# Design review: a minibinder for a DUF6794 protein

The target is a DUF6794 domain-containing protein from Paenibacillus hunanensis, and the sequence shown may be a single domain of it.

Target sequence: MEKEKIVIDSLNELIDYILEHDLDEATKEKLREMDNTIGLHFSLGMYIRNHYELSDQIRVPNLLLEFKISWIKDEVERSGGNYKDALDSYEFWYPILTLDDEISDHITKKIWKKVRTE

The binder is a helical miniprotein of 90 residues.

Starting sequence: SLEEFQKQIKLAMKDARKAVKKVDKGEDEEKIIKKILKKYPLDVIQQAFFFTRKIVEQLEENGDSPEDKKELKMYKKMLKLLGKTIKKAQ

The site on the target spans helices and loops. Ile38, His41 and Phe42 form a largely nonpolar patch that meets binder helices 1 and 3, while Trp93 and Ile96 form another that meets helices 3 and 4. Binder helix 3 also faces the target's acidic Asp101, Glu102 and Asp105 and its basic Arg78 and Lys109.

All structures and outcomes here are computed rather than measured, so every effect on binding is a prediction.

## 1. Binder positions 2 and 51

With tryptophan in place of Leu2 on helix 1 and asparagine in place of Phe51 on helix 3, the design scores far below the start. Both original residues rest against the target's Phe42, and Phe51 also meets its Ile38 and His41. The variant has no reliable modeled placement. A small polar amide probably suits this patch poorly, though the bulky tryptophan could also be responsible. The start remains the running best.

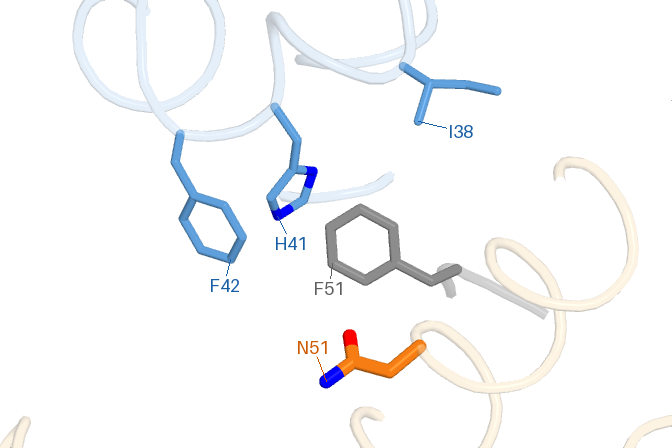
Asparagine in place of binder Phe51 beside target Ile38, His41 and Phe42, with the old side chain gray, the new one orange and the target's residues blue. The close-ups each come from a single predicted structure, whose polar contacts are dashed; the text goes by what most predictions agree on, which may be fewer bonds.

## 2. Binder position 60

Leucine in place of Glu60, on helix 3, scores above the running best. The glutamate forms a salt bridge with the target's Arg78, whereas leucine lies against that residue. Arginine offers a hydrocarbon stem as well as a charge, and covering it may be worth more than an ion pair that competes with water. The gain comes even though binder Glu57 now sits near the target's like-charged Asp105. Leu60 is carried forward.

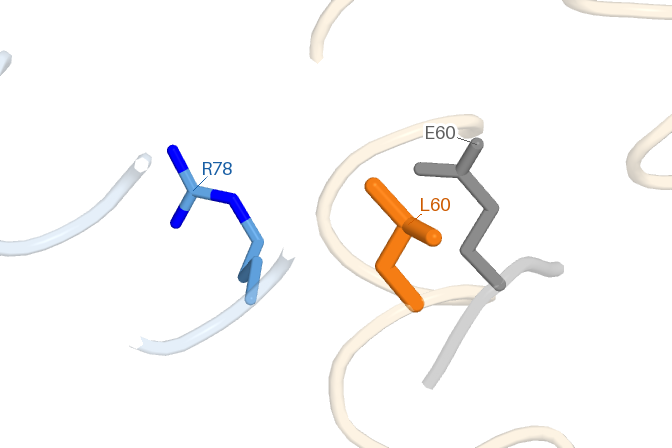
Leucine in place of binder Glu60, next to target Arg78.

## 3. Binder positions 54 and 90

Alanine in place of Lys54 on helix 3, with tyrosine in place of the terminal Gln90, is far inferior by the score. Lys54 touches the target's Ile38 and forms salt bridges with its Glu102 and Asp105, while Gln90 only grazes target Pro95 and Ile96 in the running best. No dependable complex emerges. Losing the lysine's reach and charge seems the likelier cause, but the trial does not separate the replacements.

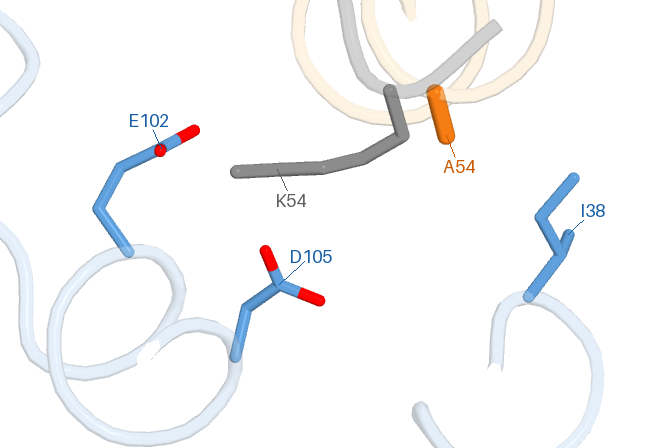
Alanine in place of binder Lys54, with target Ile38, Glu102 and Asp105.

## 4. Binder positions 50 and 53

Tyrosine in place of Phe50 and glycine in place of Arg53, both on helix 3, score far below the running best. Phe50 lies against the target's His41, Asp101, Glu102 and Asp105, and Arg53 pairs with that same Glu102. The variant's position is uncertain. Glycine removes a positive charge and tends to loosen helices, while tyrosine's hydroxyl may crowd the site.

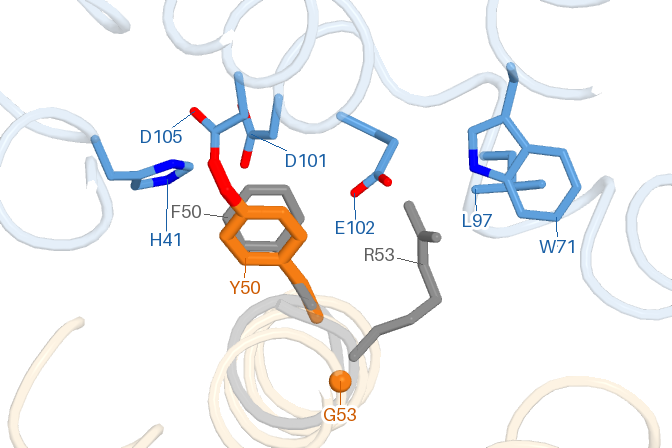
Tyrosine in place of binder Phe50 and glycine in place of Arg53, among target His41, Asp101, Glu102 and Asp105.

## 5. Binder position 49

Asparagine in place of Phe49, on helix 3, is greatly inferior by the score. The phenyl ring nestles against the target's Trp93 and Ile96, and without it the binder cannot be placed with confidence. Since this replacement comes alone, the loss traces to position 49. The likely reason is that a short polar side chain cannot cover these hydrophobic residues.

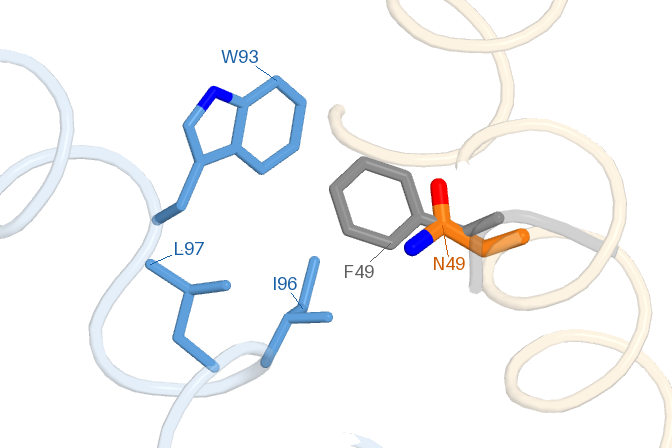
Asparagine in place of binder Phe49, facing target Trp93, Ile96 and Leu97.

## 6. Binder positions 9 and 53

A design with tyrosine in place of Ile9 and glutamate in place of Arg53 scores far below the running best. Ile9, on helix 1, helps enclose the target's Phe42, and Arg53 bridges to its Glu102. The new contacts are unknown because the modeled complex is unreliable. Reversing the charge would be expected to turn attraction into repulsion, and the larger tyrosine may also fit badly.

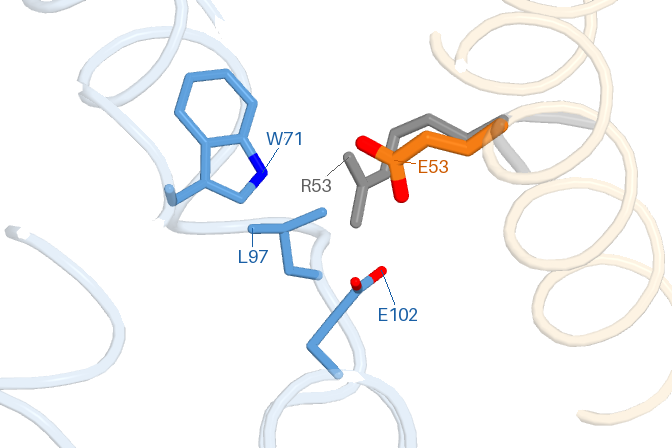
Glutamate in place of binder Arg53, overlaid on the earlier design's pose, with target Trp71, Leu97 and Glu102.

## 7. Binder positions 61 and 86

Phenylalanine in place of Glu61 on helix 3, together with valine in place of Ile86 on helix 4, is far inferior by the score. In the running best, Glu61 has a salt bridge to the target's Arg78, and Ile86 touches its Ile96. The variant finds no convincing arrangement. It gives up a complementary charge and trims a hydrophobic side chain, and either could matter.

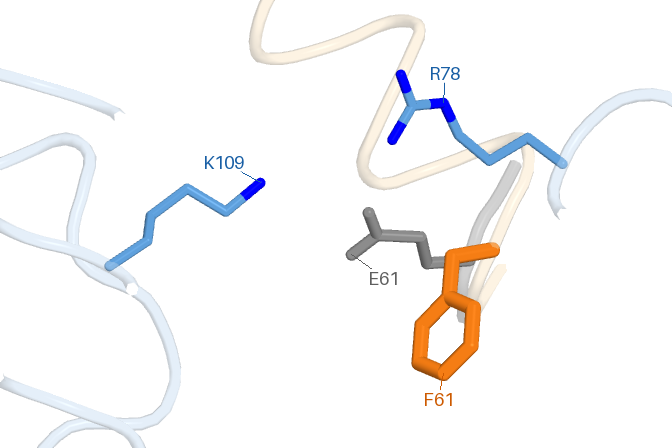
Phenylalanine in place of binder Glu61, laid onto the earlier pose near target Arg78 and Lys109.

## 8. Binder positions 49 and 61

With tyrosine in place of Phe49 and aspartate in place of Glu61, the design scores far below the running best. Phe49 meets the target's Trp93 and Ile96, and Glu61 its Arg78, but their successors have no trustworthy placement. Both replacements look conservative. Still, a hydroxyl can be costly to bury, and the shorter acid may fall short of the arginine.

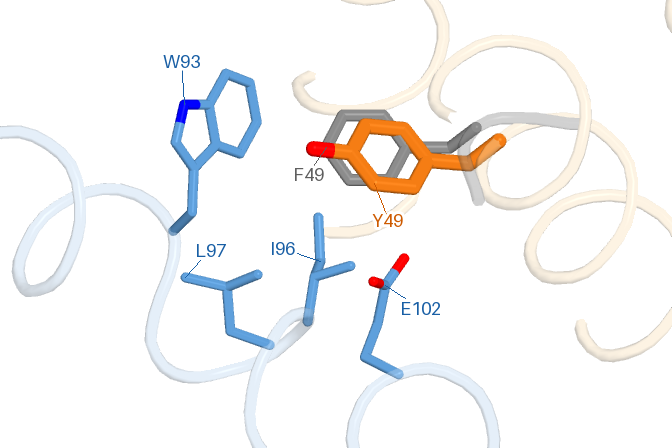
Tyrosine in place of binder Phe49, with target Trp93, Ile96, Leu97 and Glu102.

## 9. Binder positions 86 and 87

Valine in place of Ile86 and phenylalanine in place of Lys87, both on helix 4, are together superior by the score. Valine keeps the contact with the target's Ile96. Phenylalanine meets target Phe92 and Ile96, as the lysine does, and also reaches Trp93. Fuller coverage of this hydrophobic patch is a plausible explanation, although neither replacement is tested alone. Valine's acceptance here suggests that position 61 is the greater problem in trial 7. Val86 and Phe87 join the running best.

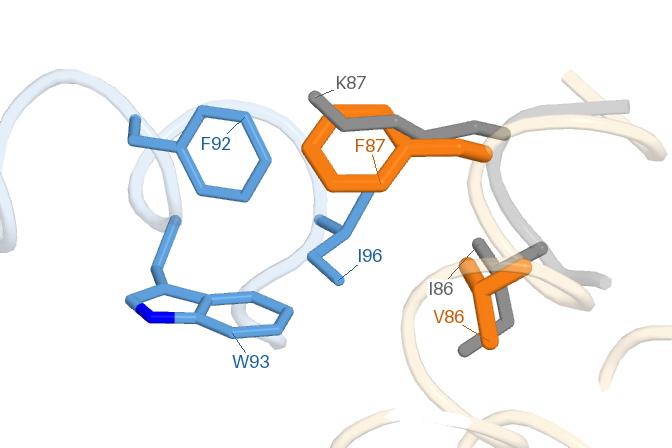
Phenylalanine in place of binder Lys87 and valine in place of Ile86, beside target Phe92, Trp93 and Ile96.

## 10. Binder position 47

Glutamate in place of Gln47, on helix 3, scores far below the running best. Glutamine hydrogen-bonds to the target's His41 and Asp101. Glutamate keeps the first bond but lacks the amide's donor group and sets a negative charge beside the aspartate. The binder shifts, and its Phe49 leaves target Trp93 and Ile96 for Tyr94, while its Leu2 loses target Met46. One local charge mismatch thus appears to disturb packing across the site.

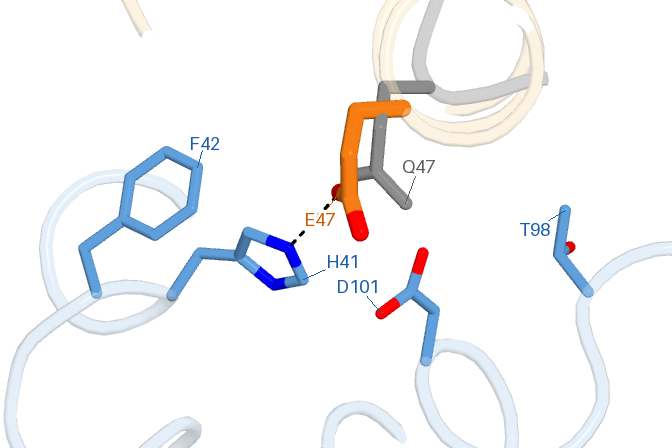
Glutamate in place of binder Gln47, with target His41, Phe42, Thr98 and Asp101.

## 11. Binder positions 50 and 53

Threonine in place of Phe50 plus valine in place of Arg53 proves far inferior by the score. The ring against the target's His41 and acidic cluster is gone, as is the charge that pairs with its Glu102, and no credible complex results. Both new residues are short and branched near the backbone, which may weaken helix 3 as well as leave gaps.

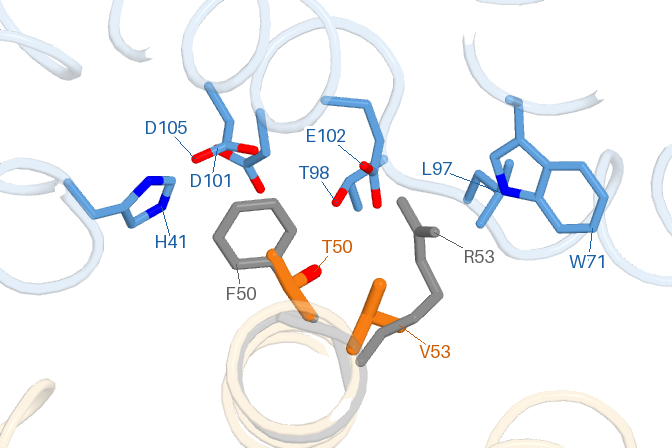
Threonine in place of binder Phe50 and valine in place of Arg53, superimposed on the earlier pose with target His41, Asp101, Glu102 and Asp105.

## 12. Binder positions 54 and 57

Arginine in place of Lys54 and lysine in place of Glu57, both on helix 3, score far below the running best. Lys54 bridges the target's Glu102 and Asp105, and Glu57 sits close to the latter. On charge alone the pair looks reasonable, yet the binder's placement becomes doubtful. The contacts do not explain this result.

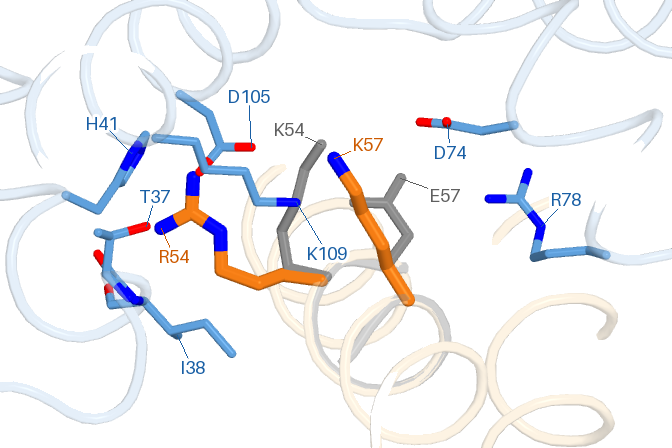
Arginine in place of binder Lys54 and lysine in place of Glu57, laid onto the earlier pose near target Ile38, Arg78, Asp105 and Lys109.

## 13. Binder positions 2 and 50

Arginine in place of Leu2, with leucine in place of Phe50, is greatly inferior by the score. Leu2 covers the target's Phe42 and Met46, while Phe50 spans its His41 and acidic cluster. The model leaves the new interface unresolved. A charge may be unwelcome on the nonpolar patch, and leucine may be a poor substitute for a broad, flat ring.

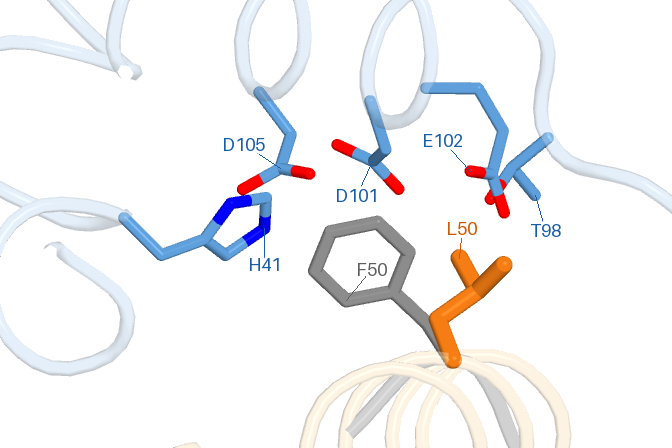
Leucine in place of binder Phe50, overlaid on the earlier pose with target His41, Asp101, Glu102 and Asp105.

## 14. Binder positions 53 and 57

With glutamine in place of Arg53 and phenylalanine in place of Glu57, the design scores far below the running best. It sheds both the salt bridge to the target's Glu102 and the like charge near its Asp105, and has no reliable docked position. The lost attraction may outweigh the relief, or the new ring may suit these charged surroundings poorly.

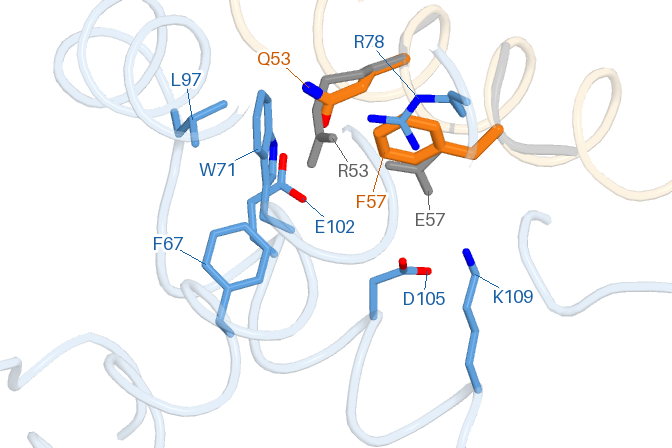
Phenylalanine in place of binder Glu57 and glutamine in place of Arg53, set on the earlier pose with target Trp71, Arg78, Glu102 and Asp105.

## 15. Binder positions 46 and 50

Serine in place of Gln46 and histidine in place of Phe50, both on helix 3, are far inferior by the score. Serine only brushes the target's Thr98, where glutamine makes a steady contact. Histidine forms hydrogen bonds to target His41, Glu102 and Asp105. Elsewhere, binder Leu2 and Phe87 lose target Met46 and Phe92, respectively. The new bonds may not repay the cost of taking polar groups out of water, though the serine could share the blame.

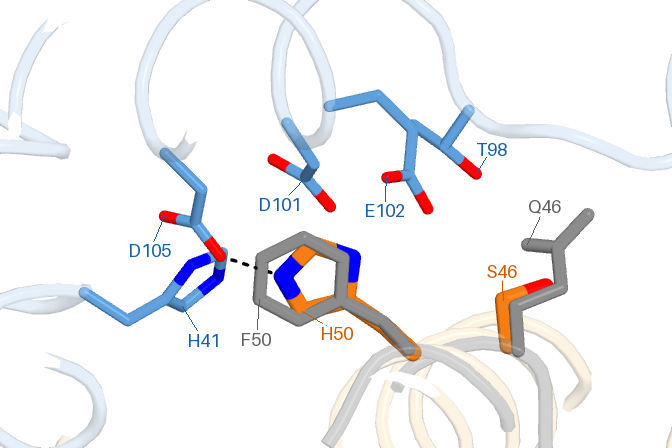
Histidine in place of binder Phe50 and serine in place of Gln46, with target His41, Thr98, Asp101, Glu102 and Asp105.

## 16. Binder positions 55 and 79

Phenylalanine in place of Ile55 on helix 3, with glutamate in place of Leu79 on helix 4, scores above the running best. Ile55 hardly reaches the target's Ile38, whereas the longer phenylalanine settles against it. Leu79 has no consistent partner in the running best, but glutamate lies against target Trp93, presumably through its methylene groups.

Binder Arg53 also gains contact with target Leu97, and binder Gln90 hydrogen-bonds to the backbone of target Pro95. In exchange, binder Gln46 loses target Thr98, binder Phe87 loses target Phe92 and Trp93, and binder Glu57 nears target Glu102. Better coverage of the target's Ile38 may contribute, but the gain belongs to the pair, and both are kept.

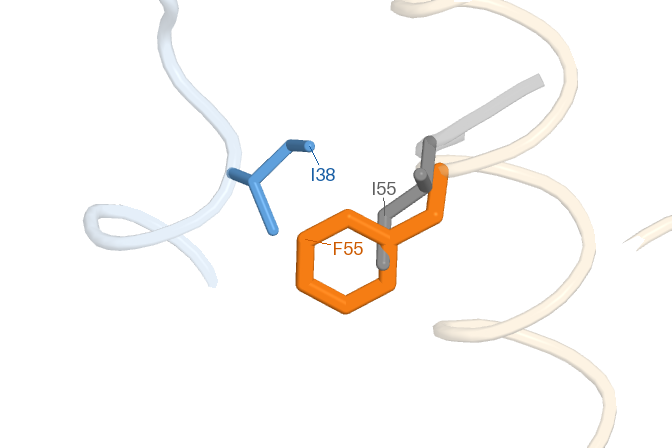
Phenylalanine in place of binder Ile55, beside target Ile38.

## 17. Binder position 50

Alanine in place of Phe50 is far inferior by the score. A methyl group cannot span the target's His41, Asp101, Glu102 and Asp105 as the ring does, and the complex becomes uncertain. This trial isolates what the earlier pairs only suggest: Phe50 matters in its own right, probably by providing a broad packing surface.

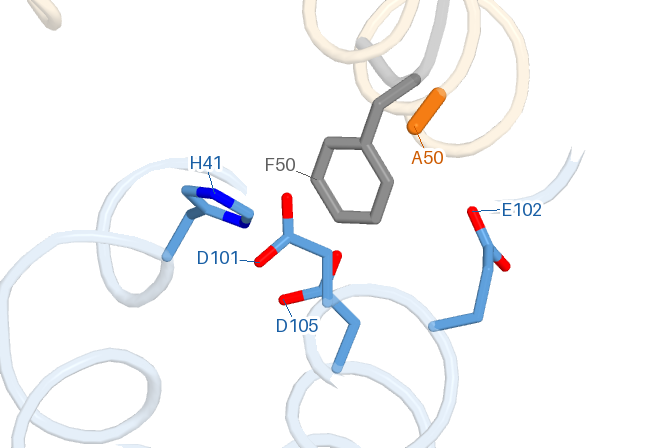
Alanine in place of binder Phe50, among target His41, Asp101, Glu102 and Asp105.

## 18. Binder position 5

Proline in place of Phe5, on helix 1, scores below the running best. Phe5 leans on the target's Phe42, while proline has no lasting target contact and may distort the helix. The loss is plain but smaller than that at Phe50, perhaps because other binder residues also cover this target ring.

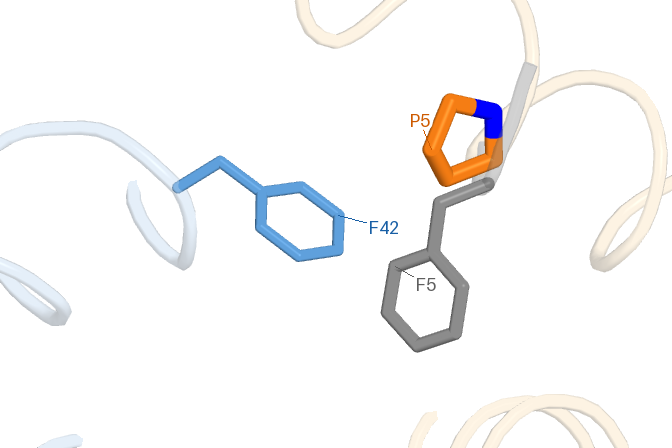
Proline in place of binder Phe5, next to target Phe42.

## The overall best design

The best design comes from trial 16 and carries Phe55, Leu60, Glu79, Val86 and Phe87. It scores far above the start, and its interface is predicted with confidence.

Final sequence: SLEEFQKQIKLAMKDARKAVKKVDKGEDEEKIIKKILKKYPLDVIQQAFFFTRKFVEQLLENGDSPEDKKELKMYKKMEKLLGKTVFKAQ

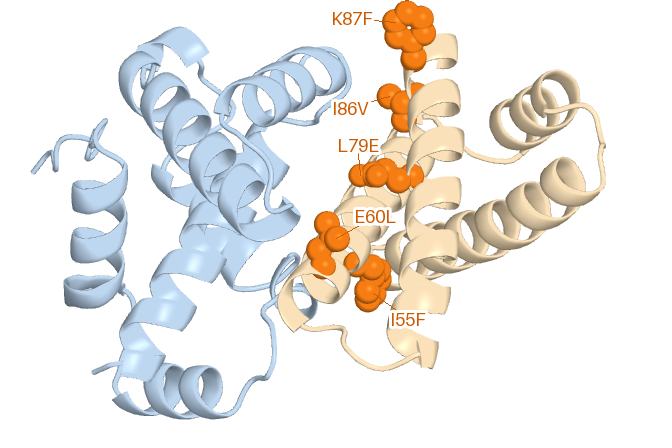
The whole final complex, with the target pale blue, the binder pale orange and the side chains that differ from the start as orange spheres.

## What this target wants from a binder

The predictions favor an interface built on binder helix 3, with phenylalanine at 49 against the target's Trp93 and Ile96, and at 50 against its His41 and acidic cluster. Position 47 does better with a neutral amide able to bond to target His41 and Asp101. Single replacements support all three choices, as well as keeping Phe5 in the helix 1 group around target Phe42.

Evidence from paired replacements is less specific. It favors aromatic rings at binder positions 51 and 55 beside target Ile38, and binder Arg53 and Lys54 opposite the target's acids. Near target Arg78, it favors retaining binder Glu61 alongside Leu60, which helps on its own. On helix 4, nonpolar Val86 and Phe87 suit target Ile96, and Glu79 is accepted beside target Trp93.

The predictions disfavor an acid at binder position 47, small or polar substitutes for the central phenylalanines, removal of the positive charges at 53 and 54, and proline at 5. Neither a conservative replacement nor extra hydrogen bonds guarantee better predicted binding at this site.